Editing an antibody against a Labrys DUF982 protein

The target is a DUF982 domain-containing protein from Labrys, possibly just one domain of it: MMTHPFVGAVLFARGMGVASHVGNTEAALYYLENKWPDRKGTRHDRARRICKRTIAGEATIQEARDAFVQALAEAQFDLLDTTSSQNPRRRPRNH

The starting antibody Fv, with each chain numbered sequentially: VH: QVQLQQSGAELVKPGASVKLSCKASGYSARKYPIQWVKQRPGQGLEWIGEITPLNGNTNYNQKFKGKATLTVDTSSSTAYMQLSSLTSEDSAVYYCANFTNSNAYWGQGTTLTVSS VL: DVVMTQTPLSLPVSLGDQASISCRSSQSPPSPRLSLYLHWYLQKPGQSPKLLIYKLSNRASGVPDRFSGSGSGTDFTLKISRVEAEDLGVYFCSQIQINTITFGGGTKLEIK

This is the structural model for those sequences.
Amino acid sequence: MMTHPFVGAVLFARGMGVASHVGNTEAALYYLENKWPDRKGTRHDRARRICKRTIAGEATIQEARDAFVQALAEAQFDLLDTTSSQNPRRRPRNH
Amino acid sequence: QVQLQQSGAELVKPGASVKLSCKASGYSARKYPIQWVKQRPGQGLEWIGEITPLNGNTNYNQKFKGKATLTVDTSSSTAYMQLSSLTSEDSAVYYCANFTNSNAYWGQGTTLTVSS
Amino acid sequence: DVVMTQTPLSLPVSLGDQASISCRSSQSPPSPRLSLYLHWYLQKPGQSPKLLIYKLSNRASGVPDRFSGSGSGTDFTLKISRVEAEDLGVYFCSQIQINTITFGGGTKLEIK
């Protein structure tokens, strides 16, 4: 049984709770389905769909990773991995 | 504003189990996991675990796996922590908390005394 | 395991003094941004902890500007510029990690 690993893991946090480390498409899909906050948006739905397609061999791993990062941003997670940031407007003066 | 109301003090015998409750009110209480923290008398704070209110998913401090079981009743906005096989080492104040982006809301604490 | 070490364990002061409390993490975090998730709490006798500083240097709502947090890497500091009676109690640092939260052992700020 093969996993679909990301080139770089996604590291993120919600509020001051524990940080999460998601390194593959299967873990991202699990998070999207089981650990998402109340508000689900269009990017959440798109990420779930793309992750399922990637696991089925119908989309690329990079497409799944990008969709997951976009869903995290939509749900207002803090992205902690600077190499994978999709938040170019994050304020450096956030201390 | 989040308020967390915890259940009252418990006096229990060794070997028993106890179930502590934490009722959450306020807009942001459902947006963030409910944290559980232990504080023995005169000692620091120890993180037990957290539970996601929407679906009951948990993360546990490894030291508390098998000791603590976290559950939630979403309809009443109440989180629960069951502590099993109680010993005197479990005597402590137990807090629930809600850690948002810029605030931390704490319940008032529940004192558990395990005494023969 | 990450251990957060606070010094001093007890800090006697006179009212109006400056106070400085140190917190040190036993390990560098896996991401520079994770190191920013360092928080400070005050716990007064018989009360729940109260957030003072979140994410290294941000004051929580209602916290006076005499409180400031700073640090980098594994070394962090809480400063109180002029101690008032309401500031007395036990201070804890806290840092989030992957799948866990770790608290420091506490520093008691008390009158000489």

All structures and binding changes here come from a computational model, not from measurement.

Step 1. The model suggests that heavy-chain N59D + light-chain L36F + light-chain K55T leaves affinity about where it was. D59 forms a salt bridge with target K35, while T55 gives up the one lysine made with target D78. F36 and T55 reach the target's tail, from Q86 to R89. The gains and losses may cancel, and the starting design remains the parent, meaning the best design so far.

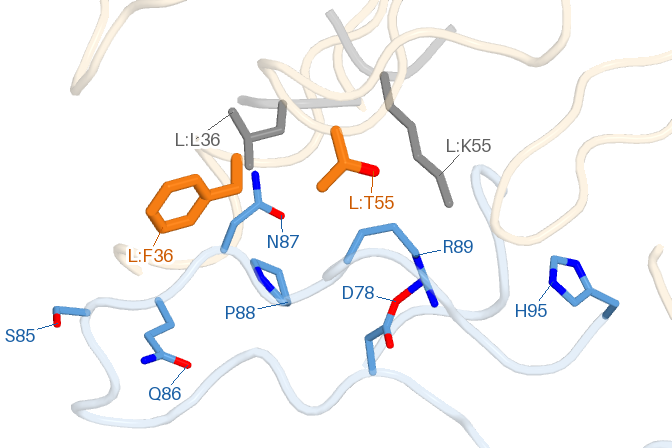
Light-chain L36F + K55T near target D78 and Q86 to R89, with old side chains gray, new ones orange and target residues blue. Only one of the repeated predictions is pictured each time, with dashes for its possible hydrogen bonds; a bond that most other predictions lack is treated as absent in the text.

Step 2. Heavy-chain F99W + light-chain I101T is predicted to be an affinity-enhancing change. In CDR-H3, the larger ring of W99 covers target G17 as well as M16. In CDR-L3, T101 only grazes target G17 and V18, where isoleucine sat snugly, and nearby light-chain I96 picks up V18. The pair may fit this loop better, though neither edit can be credited alone. Both enter the parent.

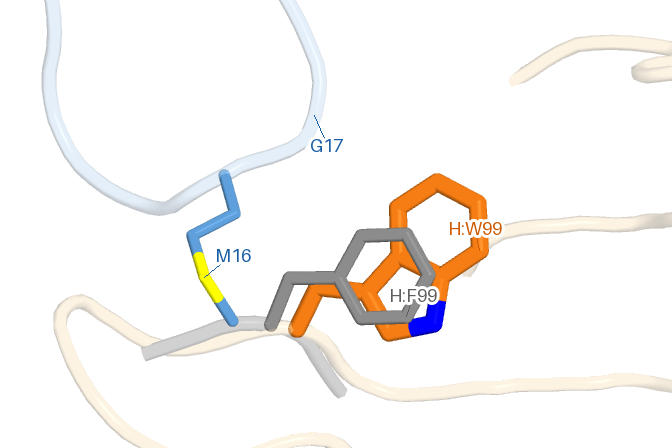
Heavy-chain F99W beside target M16 and G17.

Step 3. Basically, heavy-chain K31E pushes predicted binding neither up nor down. This CDR-H1 residue keeps its backbone hydrogen bond to target R14 and adds a salt bridge to it. But the new negative charge also lies near target D38, and that repulsion may offset the attraction. The parent stays.

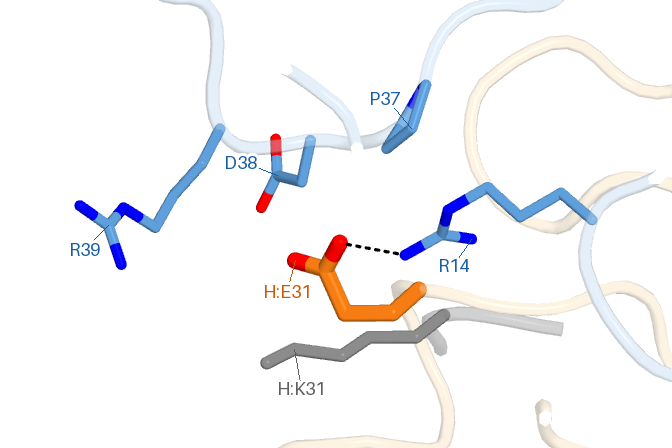
Heavy-chain K31E among target R14, P37, D38 and R39.

Step 4. As a result of heavy-chain Y32N + N59S, predicted affinity is lost. The Y32 ring lies against target R14 and G15, which the smaller asparagine hardly reaches. S59 gains a hydrogen bond to target K35, so the missing ring is the likelier cause. Both edits are dropped.

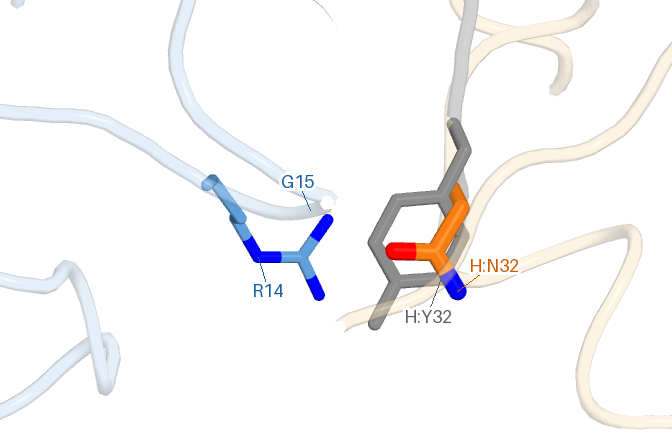
Heavy-chain Y32N beside target R14 and G15.

Step 5. The computed binding verdict on heavy-chain R30H + heavy-chain Y32F + light-chain Q97D is steady. F32 covers target R14 and G15 as tyrosine does, suggesting that the ring matters more than the hydroxyl. H30, like arginine, just brushes target D38. D97 keeps the bond to target A19, which runs backbone to backbone and needs no particular side chain. The parent is unchanged.

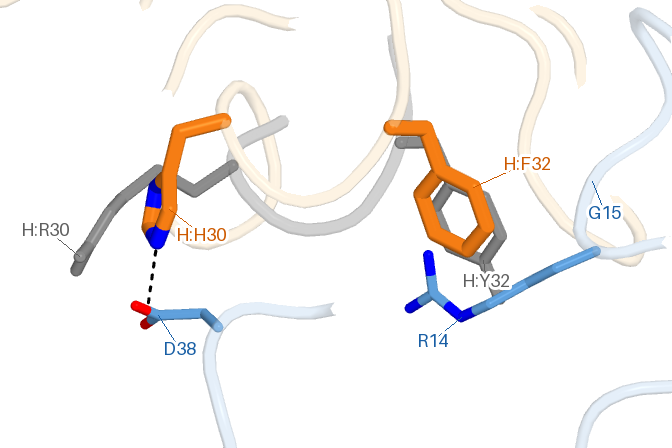
Heavy-chain Y32F + R30H with target R14, G15 and D38.

Step 6. The predicted outcome of light-chain K55Y is no real change in binding. This CDR-L2 position trades its salt bridge with target D78 for contact with target M16, and light-chain R33 pairs with D78 instead. As in step 1, the lysine looks replaceable. The edit is not kept.

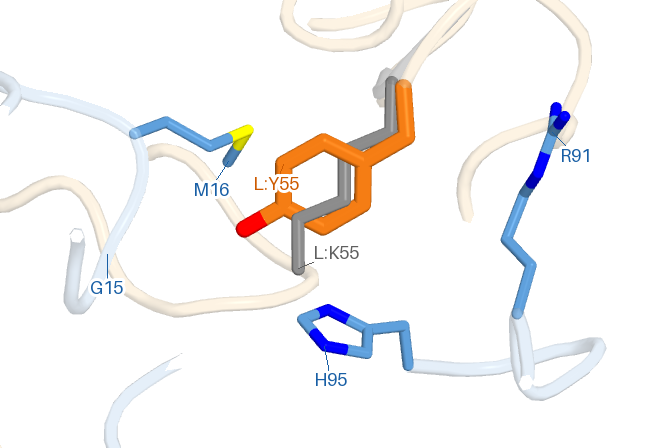
Light-chain K55Y near target G15 and M16, with the old binder laid onto the new pose.

Step 7. The model suggests that heavy-chain Y32Q + light-chain I96H + light-chain I98D leaves affinity far lower than before. It cannot place this variant with confidence, so only the old contacts offer clues. Y32 covers target R14 and G15, I96 lies along target M16 to A19, and I98 rests on target L11, A19 and H21. Putting polar or charged groups at all these largely nonpolar contacts is plausibly too costly. The parent stands.

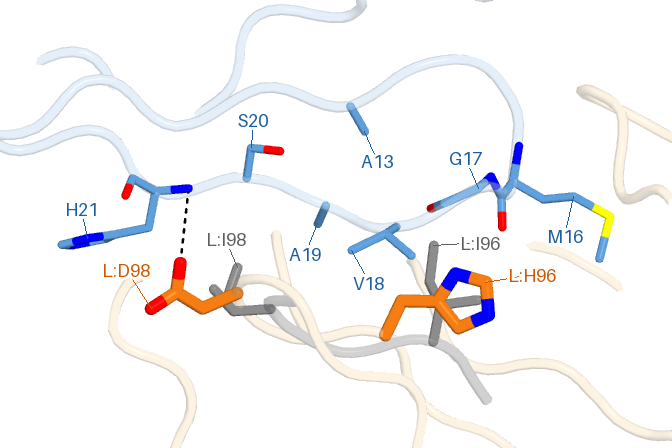
Light-chain I96H + I98D along target A13 and M16 to H21.

Step 8. Heavy-chain Y32V + light-chain R33P is an affinity-reducing change in the model. V32 loses target G15 and scarcely meets R14. In CDR-L1, P33 still touches target L80 but lacks arginine's hydrogen bond to the backbone of target L79. Either edit could be responsible, although losing the ring at 32 echoes step 4. Neither is kept.

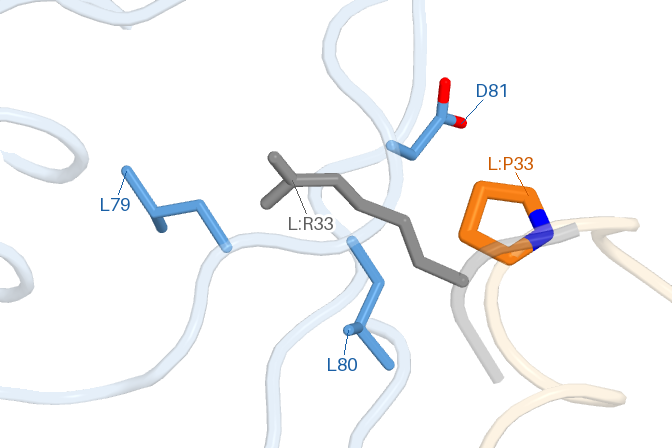
Light-chain R33P beside target L79, L80 and D81.

Step 9. Basically, heavy-chain A104I pushes predicted binding downward. Isoleucine presses against target M16, which alanine only skims. Meanwhile, light-chain Y37 loses target A13, and light-chain I96 loses target G17 and A19. Extra bulk in CDR-H3 seems to nudge the target loop away from the light chain, so the parent keeps its alanine.

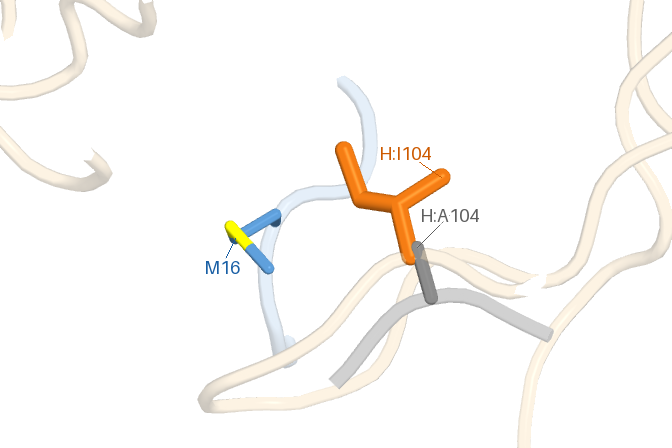
Heavy-chain A104I next to target M16.

Step 10. As a result of heavy-chain K31E + Q35F, modelled affinity falls. E31 again forms a salt bridge with target R14, while F35 has no lasting target contact where glutamine grazed G17. Since K31E alone is neutral on this parent, Q35F is the likely cause, though the contacts do not show why. The pair is discarded.

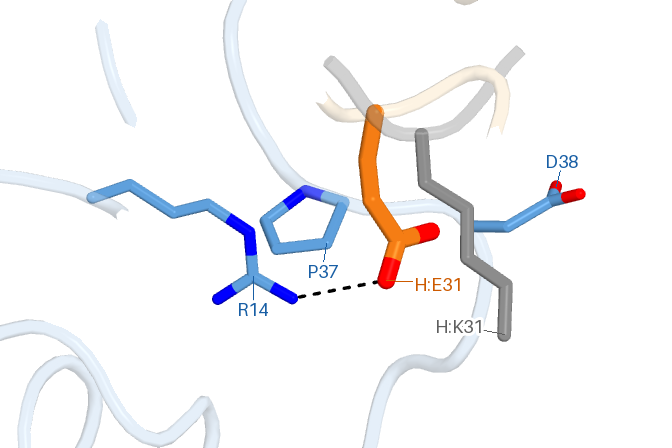
Heavy-chain K31E with target R14, P37 and D38.

Step 11. The computed binding verdict on heavy-chain K31E + heavy-chain W99F + light-chain I96T is improved. T96 stays against target M16, V18 and A19 and adds a hydrogen bond to the M16 backbone. The restored F99 still covers target M16 and G17 and now bonds to M16, backbone to backbone. E31 pairs with target R14. Because K31E alone was neutral, better bonding to the M16 loop is a plausible explanation, but the shares cannot be separated. All three edits enter the parent.

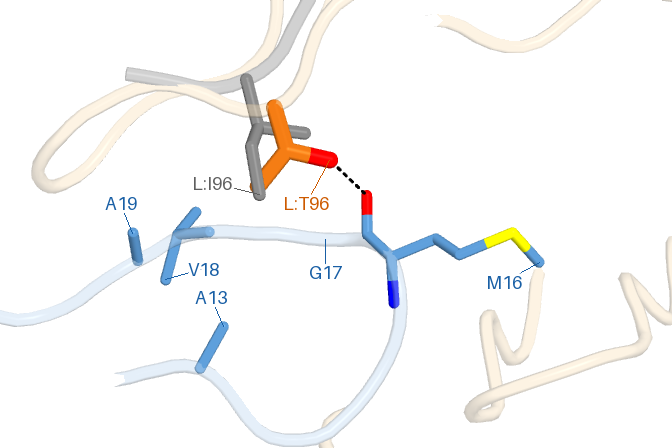
Light-chain I96T beside target A13 and M16 to A19.

Step 12. The predicted outcome of heavy-chain T100V + light-chain P30F + light-chain S31D is a loss of binding. F30 reaches target H21, and D31 touches target L11 but gives up serine's hydrogen bond to the target L80 backbone. Heavy-chain positions 99 and 100 both lose their backbone bonds to target M16. The new contacts at the edge apparently cannot make up for these losses, and the parent stays.

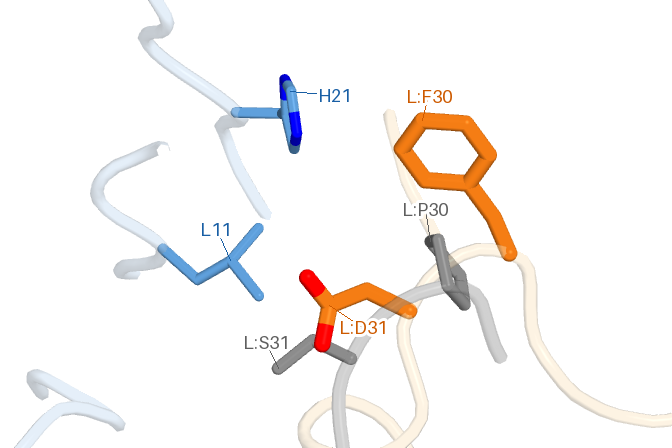
Light-chain S31D + P30F near target L11 and H21, with the old binder laid onto the new pose.

Step 13. The model suggests that heavy-chain N57G leaves affinity higher than before. This CDR-H2 asparagine hydrogen-bonds to target Y30 and leans on target K35, whereas glycine makes a backbone-to-backbone bond with target N34. Heavy-chain T52 now meets K35, heavy-chain R30 bonds to the target D38 backbone, and heavy-chain E31 gains a salt bridge with target R39 while escaping D38's charge. Removing the side chain probably lets the heavy-chain loops settle into a better position. N57G joins the parent.

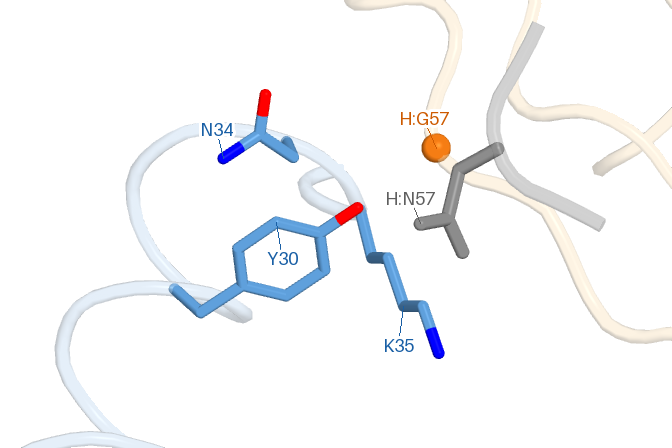
Heavy-chain N57G with target Y30, N34 and K35.

Step 14. Light-chain R33S + N99T + T101S is predicted to be an affinity-neutral change. S33 still touches target L80, and light-chain K55 takes over the salt bridge with target D78. T99 keeps the backbone bond to target A19, and S101 offers a hydroxyl to the target G17 backbone just as threonine does. With these roles covered, little seems to change, and the parent is retained.

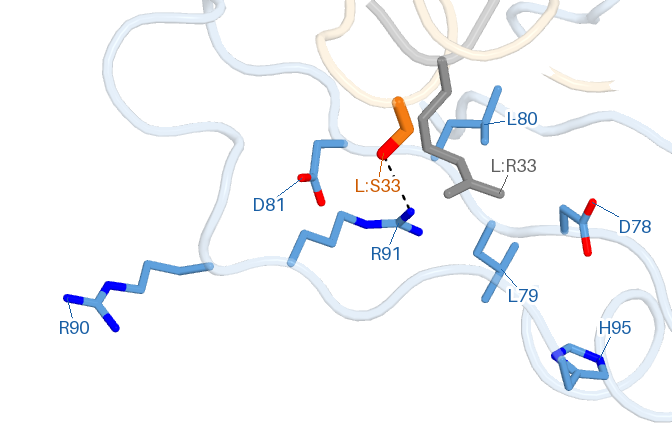
Light-chain R33S near target D78 to D81.

Step 15. Basically, light-chain S31R + R33Y + T96R pushes predicted binding sharply downward. R31 trades a hydrogen bond to the target L80 backbone for a salt bridge with target D81, and Y33 leaves target D78 to light-chain K55. R96 touches target A13 and G17 to A19 and bonds to the G15 backbone, but loses threonine's hold on M16. A long, charged side chain in this nonpolar spot is the main suspect, though it is not tested alone. None of the edits is kept.

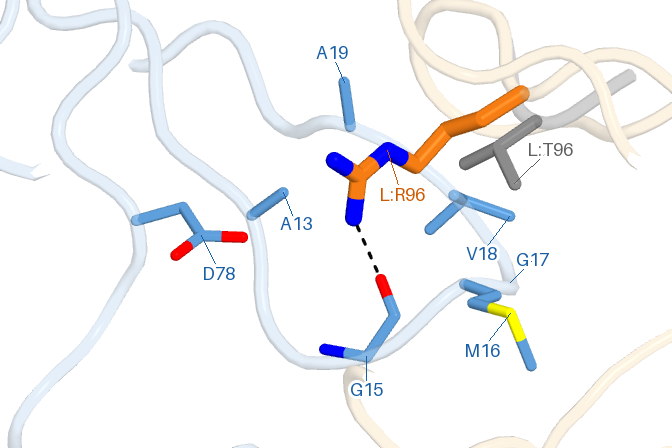
Light-chain T96R among target A13, G15 to A19 and D78.

Step 16. As a result of heavy-chain T52S + light-chain I98N, a great deal of predicted affinity is lost. S52 no longer holds target K35, and the heavy chain's bonds to target D38 and R39 weaken or vanish. N98 only brushes target A19, where isoleucine covered L11, A19 and H21. Both edits remove nonpolar contact, so either or both may explain the drop. The parent stands.

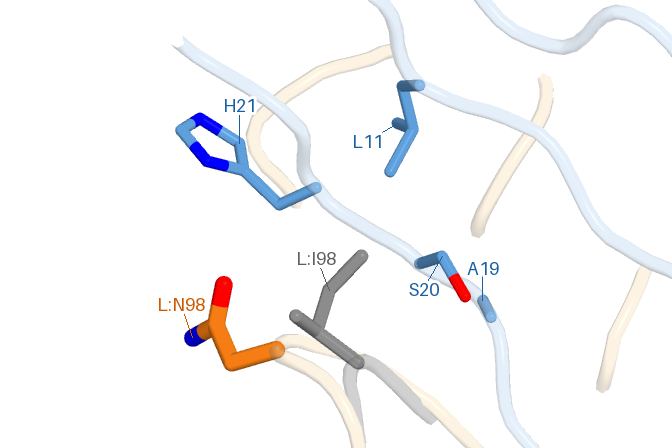
Light-chain I98N beside target L11 and A19 to H21.

Step 17. The computed binding verdict on heavy-chain N55T + light-chain Y37F is steady. T55 hydrogen-bonds to the target backbone at N34 instead of W36. F37 loses the hydroxyl's bond to target D78 but rests against target A13, D78 and L80, while light-chain K55 replaces R33 as the partner of D78. These look like even trades, and the parent is unchanged.

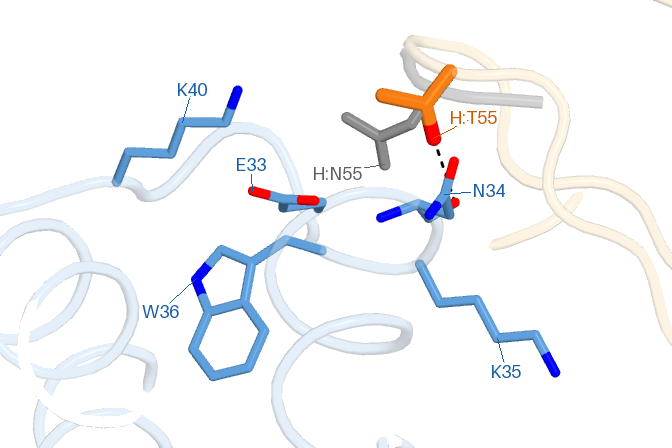
Heavy-chain N55T near target E33 to W36 and K40.

The best design overall comes from step 13. It carries heavy-chain K31E + N57G and light-chain I96T + I101T, with heavy-chain position 99 back at phenylalanine. Its modelled interface is confident, and it is predicted to bind far better than the starting design.

Its sequence is: VH: QVQLQQSGAELVKPGASVKLSCKASGYSAREYPIQWVKQRPGQGLEWIGEITPLNGGTNYNQKFKGKATLTVDTSSSTAYMQLSSLTSEDSAVYYCANFTNSNAYWGQGTTLTVSS VL: DVVMTQTPLSLPVSLGDQASISCRSSQSPPSPRLSLYLHWYLQKPGQSPKLLIYKLSNRASGVPDRFSGSGSGTDFTLKISRVEAEDLGVYFCSQTQINTTTFGGGTKLEIK

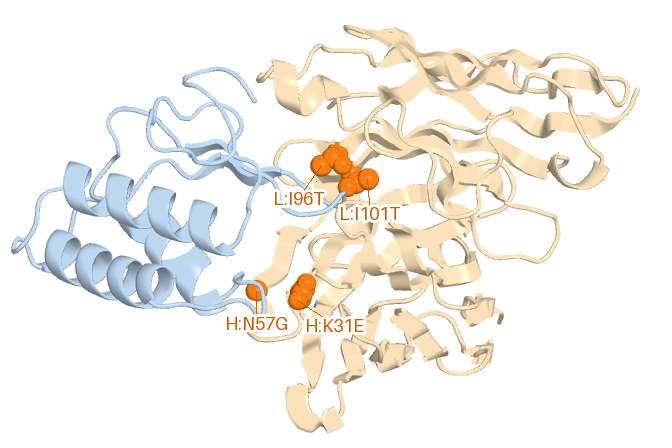
The final complex, with the target pale blue, the binder pale orange and side chains that differ from the start as orange spheres.

So what does this target want? The predictions favor a close fit around its R14 to A19 stretch, combining nonpolar contact with hydrogen bonds to the backbone. Heavy-chain F99 and T100 hold target M16, while light-chain T96 and T101 offer small, hydroxyl-bearing side chains to the M16 and G17 backbone. On either side, the model prefers an aromatic ring at heavy-chain 32, over target R14 and G15, and a hydrophobic isoleucine at light-chain 98, over target L11, A19 and H21.

Along target N34 to R39, the predictions favor glycine at heavy-chain 57, a setting in which heavy-chain T52 meets K35 and heavy-chain E31 pairs with both R14 and R39. Target D78 can take its positive partner from either light-chain 33 or 55. Light-chain 97 and 99 bond through their backbones and tolerate the swaps tried.

The predictions argue against bulk at heavy-chain 104 and probably 35. With less certainty, since these edits came in combinations, they also argue against losing the ring at heavy-chain 32, large polar residues at light-chain 96, polar ones at light-chain 98, and changes that cost the backbone bonds to target M16 or L80. An added salt bridge or contact is not enough by itself: the model favors edits that keep the central loop well seated.